Mutations in an antibody Fv designed against a bacterial IS110 family transposase

The starting design was an antibody Fv of 234 residues, modelled against a sequence that may be a single domain of the transposase. All structures and binding outcomes here were computed, and none was tested by experiment.

Target: MFFVGIDIGKNNHVASMMDETGKVVFKAFSFPNTFDGGNALFSKLTSYSSNTDDFEIGMEATGHYWLSVYSFLF

Starting design: VH: EVQLVESGGGLVQPGGSLRLSCAASGFSLSFFDIHWVRQAPGKGLEWVASISASGDRTSYADSVKGRFTISADTSKNTAYLQMNSLRAEDTAVYYCARELVLYDYRRRELYKLFDYWGQGTLVTVSS VL: DIQMTQSPSSLSASVGDRVTITCRASQSINNLLAWYQQKPGKAPKLLIYSASSLQSGVPSRFSGSRSGTDFTLTISSLQPEDFATYYCQQGFSYPFTFGQGTKVEIK

This is the structural model for those sequences.
Amino acid sequence: MFFVGIDIGKNNHVASMMDETGKVVFKAFSFPNTFDGGNALFSKLTSYSSNTDDFEIGMEATGHYWLSVYSFLF
Amino acid sequence: EVQLVESGGGLVQPGGSLRLSCAASGFSLSFFDIHWVRQAPGKGLEWVASISASGDRTSYADSVKGRFTISADTSKNTAYLQMNSLRAEDTAVYYCARELVLYDYRRRELYKLFDYWGQGTLVTVSS
Amino acid sequence: DIQMTQSPSSLSASVGDRVTITCRASQSINNLLAWYQQKPGKAPKLLIYSASSLQSGVPSRFSGSRSGTDFTLTISSLQPEDFATYYCQQGFSYPFTFGQGTKVEIK
Repeated sequence: MFFVGIDIGKNNHVASMMDETGKVVFKAFSFPNTFDGGNALFSKLTSYSSNTDDFEIGMEATGHYWLSVYSFLF
Repeated sequence: EVQLVESGGGLVQPGGSLRLSCAASGFSLSFFDIHWVRQAPGKGLEWVASISASGDRTSYADSVKGRFTISADTSKNTAYLQMNSLRAEDTAVYYCARELVLYDYRRRELYKLFDYWGQGTLVTVSS
Repeated sequence: DIQMTQSPSSLSASVGDRVTITCRASQSINNLLAWYQQKPGKAPKLLIYSASSLQSGVPSRFSGSRSGTDFTLTISSLQPEDFATYYCQQGFSYPFTFGQGTKVEIK
């Protein structure tokens, strides 16, 4: 099980990931608030597991920026 | 405008080597996995190899494993396929393609597909 | 490896006909099935992704559906530019595999 935290910005987002023991797998992965940026995130996540049930994703957002990221994720 | 342009194809003898290039424009290779797919004359499509957007993960079809190497240079926005120990059955048009990864949160499913392809480059392996 | 069995291997049709092409996966691939169109001397072009979702810029006469491991591409009213070879592709697991193709020809 991996835990993914995403800090939602206006133009860019920053992702970090830990394993279930609390060890940091990666941090400070920046990706733009664009279609290409979202694909970069999912390409990075799937490099650790191709099973989506292995990921738990949490987001921190200000204002309406979470809607943009939510639309990409869904 | 997203484009992929292959180059480096040609005629080579069995046992020889070639290096194919896939120049990308309109997007950065740092955001997308790149694949090579080939098509022998008059035949269907066969997946050959892939490289991750980060460049640190590669995968190969069994038919080419140990002989082909995929790589990428993000500063040139170009992917490469180094083909060694070429055989007659490697004769094909070689396409590079961009992988799109989509996530359906409701179904919890990842979708992997090729949304853009290059025009292809012909490799002929013949005596 | 996941085998994709595509049928028919070829068909002849007239402009205006409804055309149906099928693809069967050897195991479950969920909805991770794409359809491509390829014209002679050209690269494949994505038509349908996720079994039934239409790629941007593709005419609405193209549609896709799934029943279990059976997938269908339908052209509701065949046009002159639709005479081509069609391929399905599973994106579920490596190696990604294609059906053998269906050539759609003018009757």

Numbering runs sequentially along each chain. The Fv sat mainly on the target helix spanning F35 to Y48. In CDR-H1, heavy-chain F31 and F32 covered the region around target D36, while R57 of CDR-H2 reached target S47. CDR-H3 laid largely hydrophobic side chains over target F35, F42, T46, T52 and F74. Each mutant was compared with the reference, the best design up to that point.

Mutant 1. Heavy-chain F31→H, D104→L and R108→I were predicted to diminish binding sharply. No reliable pose emerged. F31 had rested against target P32, D36 and A40, a patch that a smaller, more polar histidine may cover less well. In CDR-H3, D104 had made no stable contact and R108 had bonded to target T52 through its own backbone, so those mutations may have acted on loop shape.

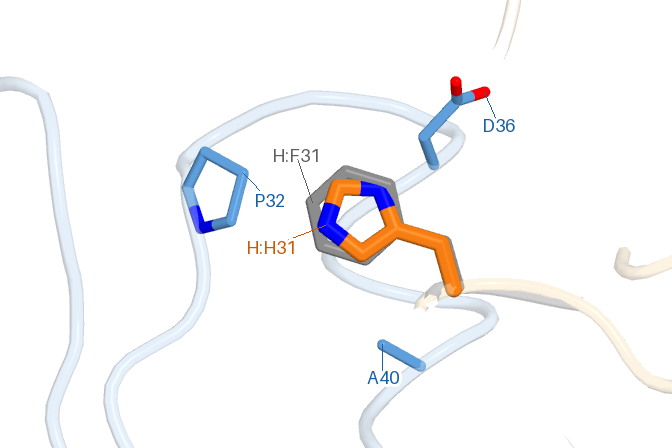
Heavy-chain F31→H laid onto the earlier pose near target P32, D36 and A40, with the old side chain gray, the new one orange and target residues blue. These views use one predicted model apiece and draw its polar contacts as dashes; the discussion ignores those that don't recur across predictions.

Mutant 2. Heavy-chain F32→Y and E99→Y, with light-chain N30→L, were expected to enhance affinity. Y32 kept the packing on target D36 and N39 and added a hydrogen bond to D36, whose carboxylate is a natural partner for a tyrosine hydroxyl. Heavy-chain residue 99 still only grazed target N39, but light-chain L30 in CDR-L1 made a new contact with target N51. Heavy-chain R57 gained a hydrogen bond to target S47, while R108 lost its bond to target T52. The individual contributions were unresolved, and all three mutations entered the reference.

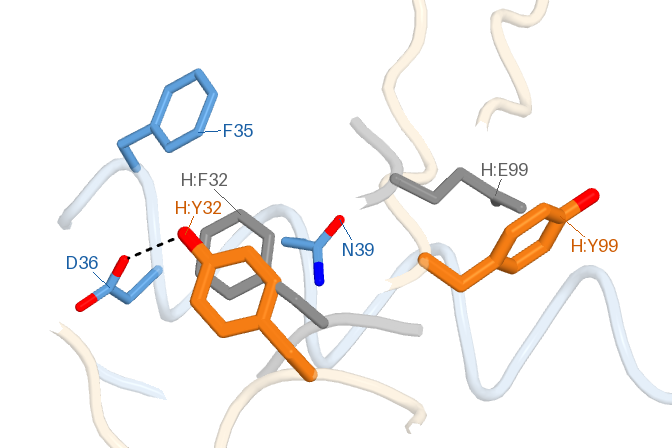
Heavy-chain F32→Y and E99→Y with target F35, D36 and N39.

Mutant 3. Heavy-chain R57→K and L110→I, plus light-chain L32→T, were expected to hurt. K57 still lay against target S47 and Y48 but lacked arginine's hydrogen bonds to S47. In CDR-H3, I110 kept target T46 and T52 but lost S50, and light-chain T32 gave up leucine's faint contact with that same serine. Thinner coverage of the helix end and adjoining loop may explain the decline.

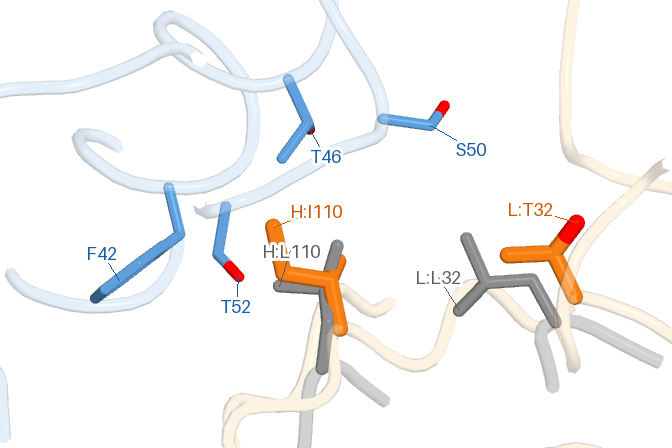
Heavy-chain L110→I and light-chain L32→T with target F42, T46, S50 and T52.

Mutant 4. Combining heavy-chain S54→G and Y103→Q with light-chain L32→I was predicted to diminish binding. Glycine removed the light touch of CDR-H2 on target F29 and K44. Q103 still met target F42 and T52, although an amide offers less nonpolar surface than a ring. Light-chain I32 packed more closely on target S50, and heavy-chain R57 gained a hydrogen bond to target Y48, evidently without compensating.

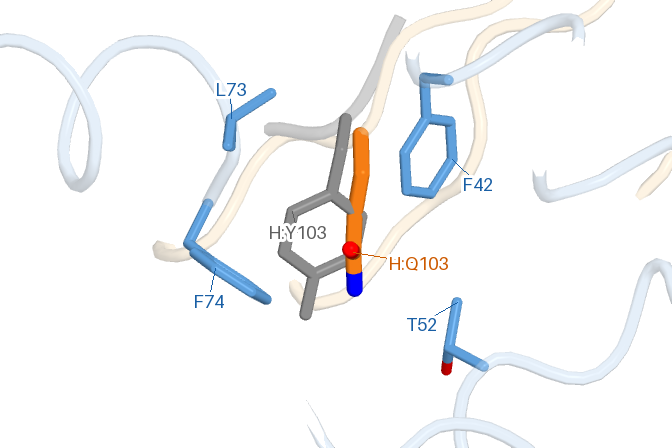
Heavy-chain Y103→Q with target F42, T52, L73 and F74.

Mutant 5. With heavy-chain F31→Y and light-chain F92→Y, predicted binding was essentially unchanged, and the reference stood. Y31 reproduced the packing on target P32, D36 and A40. In CDR-L3, Y92 still packed on target S50 and bonded to it through the light-chain backbone. Neither added hydroxyl found a target partner.

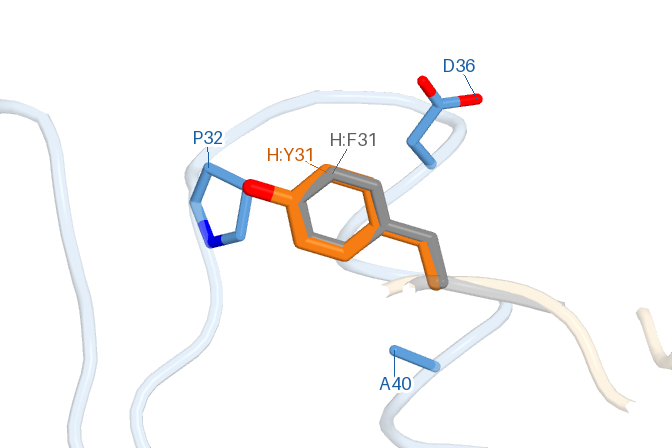
Heavy-chain F31→Y with target P32, D36 and A40.

Mutant 6. Heavy-chain D33→T, Y99→T and L100→H were expected to reduce affinity greatly. The complex could not be modelled with confidence. D33 and Y99 had only brushed target S43 and N39, respectively, whereas L100 had packed on target F35. Histidine may suit that hydrophobic ring poorly, though the other mutations could have disturbed the loops.

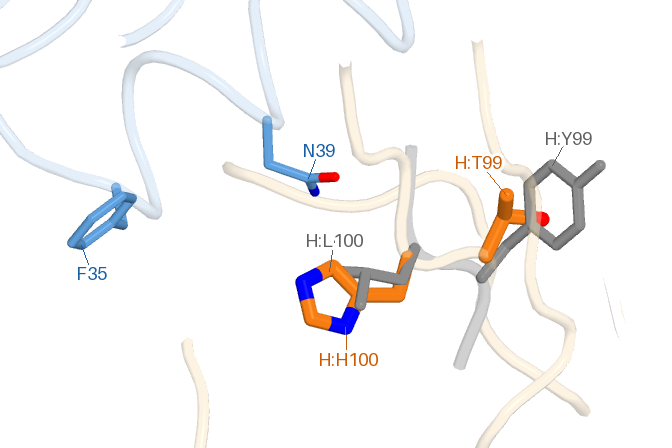
Heavy-chain L100→H and Y99→T with target F35 and N39.

Mutant 7. For heavy-chain Y32→W and L100→R with light-chain F92→K, a steep drop in binding was predicted. No dependable pose was found. Tryptophan removed the hydroxyl available to target D36 and added bulk, arginine brought a charge to the position facing target F35, and lysine replaced the ring on target S50. Any of these could have contributed.

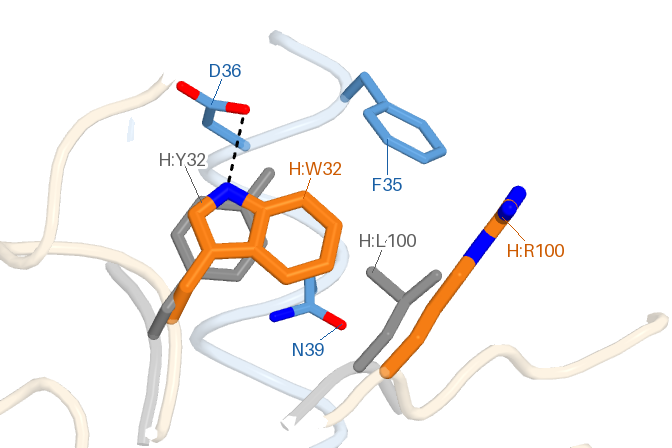
Heavy-chain Y32→W and L100→R with target F35, D36 and N39.

Mutant 8. Heavy-chain Y99→P and R106→V were expected to hurt badly. The old residues had merely skimmed target N39 and F74, so lost contacts hardly explained why the pose became uncertain. Proline restricts the backbone and may have distorted CDR-H3 at its base.

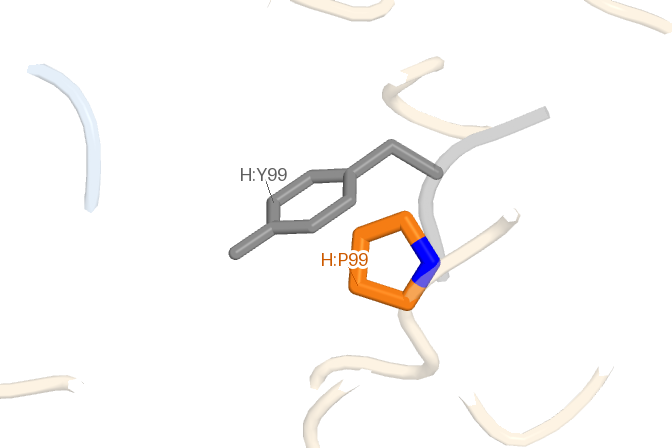
Heavy-chain Y99→P, with no target residue close enough to be drawn.

Mutant 9. Heavy-chain D56→N and Y103→F, together with light-chain L32→I, were expected to reduce affinity. D56 in CDR-H2 had formed a salt bridge with target K44, whereas neutral asparagine made no lasting contact. F103 retained target F42 and T52, light-chain I32 again packed on target S50, and heavy-chain K112 lost its packing on target T46. The missing charge pair was a plausible cause, but was not tested alone.

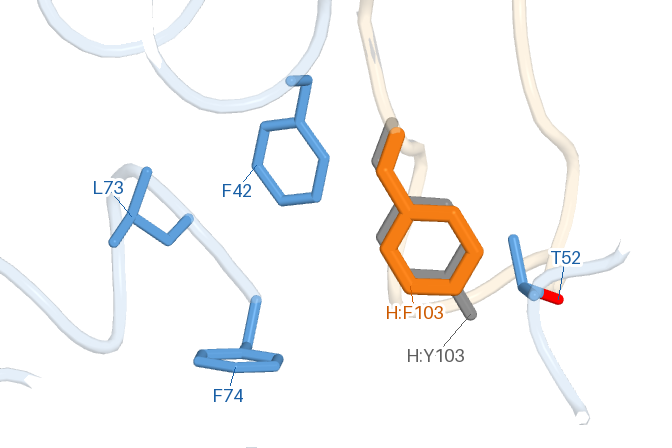
Heavy-chain Y103→F with target F42, T52, L73 and F74.

Mutant 10. Heavy-chain S54→D, Y99→L and Y105→T were predicted to boost binding. D54 packed on target F29 and gave target K44 a second acidic partner. T105 kept the contact with target F74 and added a hydrogen bond to its backbone, which a short hydroxyl side chain may reach more easily than tyrosine. L99 stayed marginal to target N39. Heavy-chain K112 and the F31 backbone also gained hydrogen bonds, to target T46 and A40 respectively, while V101 lost its packing on T46. The three mutations were carried forward together.

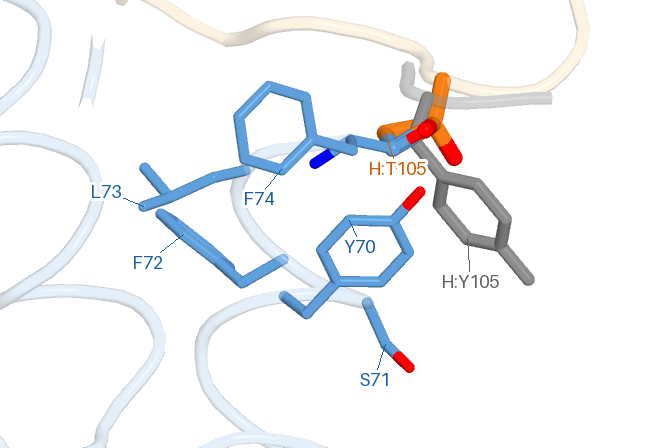
Heavy-chain Y105→T with target Y70, S71, F72, L73 and F74.

Mutant 11. Heavy-chain F31→Y, R57→I and L102→T were expected neither to help nor to hurt, and were not retained. Y31 again matched phenylalanine's contacts. I57 kept target Y48 but lost S47, and T102 in CDR-H3 loosened leucine's packing on target F35. Neither contact appeared essential in this background.

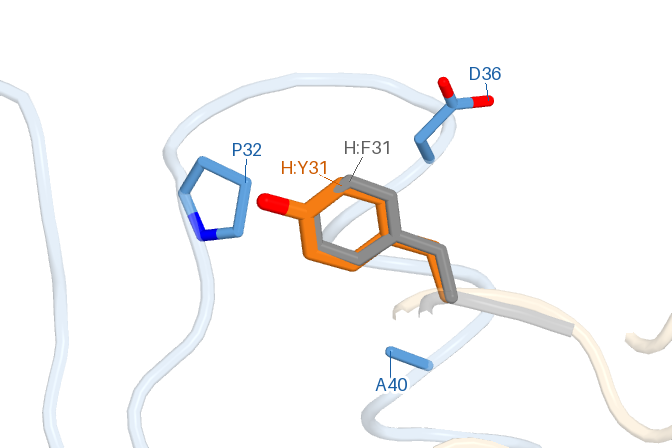
Heavy-chain F31→Y with target P32, D36 and A40.

Mutant 12. Heavy-chain F31→Y and T105→S, with light-chain F92→Y, left expected affinity about level, so the reference remained. Both tyrosines preserved the earlier contacts. S105 kept the packing on target F74 and the hydrogen bond to its backbone, suggesting that threonine's methyl group was dispensable.

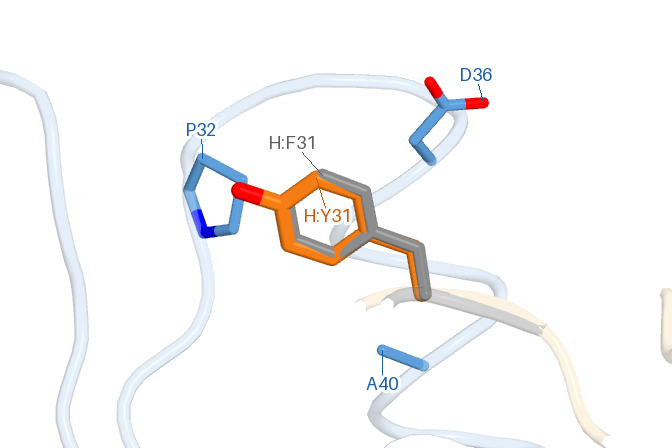
Heavy-chain F31→Y beside target P32, D36 and A40.

Mutant 13. Heavy-chain Y32→F, R57→T and K112→A were predicted to diminish binding severely. The mutant had no trustworthy pose. The mutations removed the hydroxyl bonded to target D36, shortened the side chain on target S47 and Y48, and eliminated the CDR-H3 lysine bonded to target T46 and S50. Because the starting design had docked with F32 and mutant 11 had tolerated losing R57, the lysine or the combined losses may have mattered most.

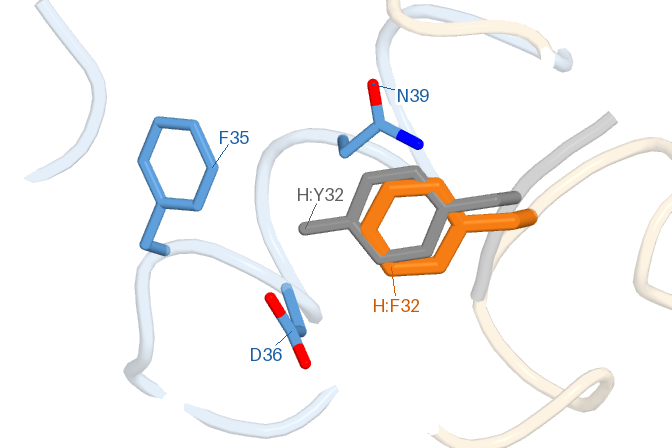
Heavy-chain Y32→F with target F35, D36 and N39.

Mutant 14. When heavy-chain D56→T and Y103→I were joined by light-chain G91→R, the set was expected to hurt. T56 lost the salt bridge to target K44, and I103 kept target F42 but no longer reached T52. Light-chain R91 in CDR-L3, like glycine, scarcely met target S50. Heavy-chain D54 also lost its packing on target F29. As in mutant 9, positions 56 and 103 changed together, so their effects could not be separated.

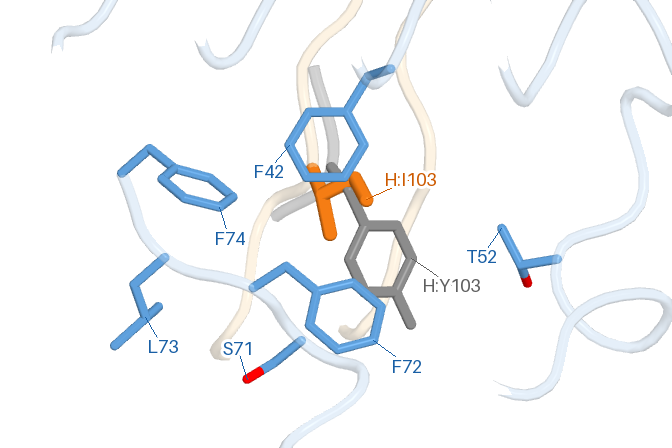
Heavy-chain Y103→I with target F42, T52, S71, F72, L73 and F74.

Mutant 15. Light-chain G91→L and F92→Y were expected to help. L91 remained at the fringe of target S50, and Y92 kept phenylalanine's packing and backbone hydrogen bond there. The bonds from heavy-chain F31 to target A40 and from heavy-chain K112 to target T46 disappeared, so the contacts did not explain the gain. F92→Y had appeared in two neutral mutants, but neither mutation was tested alone. Both entered the reference.

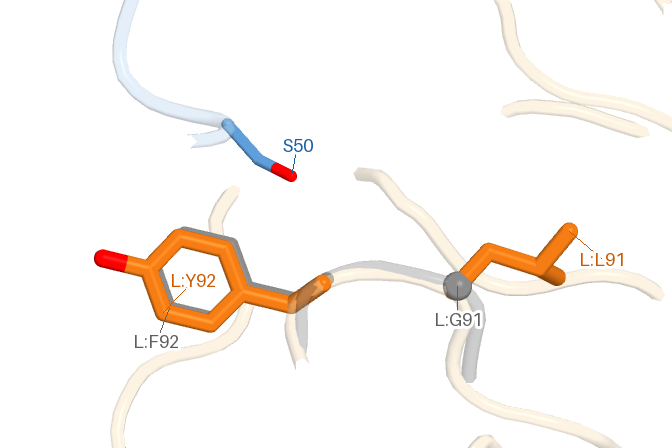
Light-chain F92→Y and G91→L with target S50.

Mutant 15 was the best design overall. Relative to the start, it carried heavy-chain F32→Y, S54→D, E99→L and Y105→T and light-chain N30→L, G91→L and F92→Y. Its predicted binding was much improved, although the modelled interface was only moderately confident.

Final design: VH: EVQLVESGGGLVQPGGSLRLSCAASGFSLSFYDIHWVRQAPGKGLEWVASISADGDRTSYADSVKGRFTISADTSKNTAYLQMNSLRAEDTAVYYCARLLVLYDTRRRELYKLFDYWGQGTLVTVSS VL: DIQMTQSPSSLSASVGDRVTITCRASQSILNLLAWYQQKPGKAPKLLIYSASSLQSGVPSRFSGSRSGTDFTLTISSLQPEDFATYYCQQLYSYPFTFGQGTKVEIK

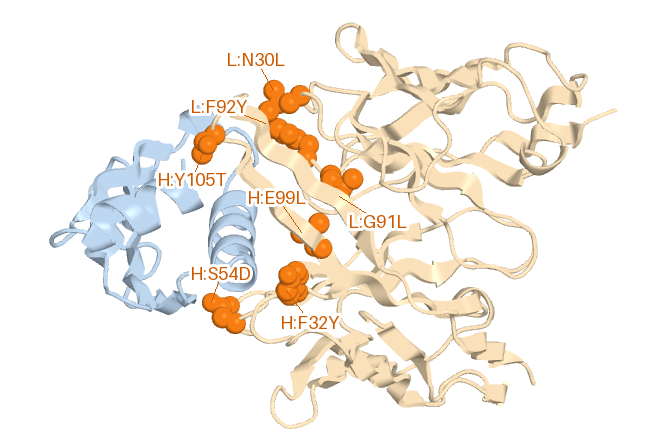
The whole final complex, with the target pale blue, the binder pale orange and side chains differing from the start as orange spheres.

The predictions favored nonpolar cover for the target's exposed hydrophobic residues, with polar partners around them. In the heavy chain, this meant phenylalanine or tyrosine at 31 over target P32 and A40, leucine at 100 on target F35, V101 and Y103 on target F42, and leucine at 110 across target T46, S50 and T52. Target N39 took hydrogen bonds from the backbone of heavy-chain F31 and V101. The favored polar side chains were heavy-chain Y32 for target D36, D54 and D56 for target K44, threonine or serine at 105 for the backbone of target F74, and K112 near target T46 and S50. In the light chain, L30, L91 and an aromatic residue at 92 were favored by the target's S50–N51 loop.

The predictions disfavored sets containing heavy-chain histidine at 31, tryptophan at 32, histidine or arginine at 100, proline at 99, a neutral residue at 56, or a replacement for Y103 or K112. Since no mutation was made singly, these cautions rest on combinations.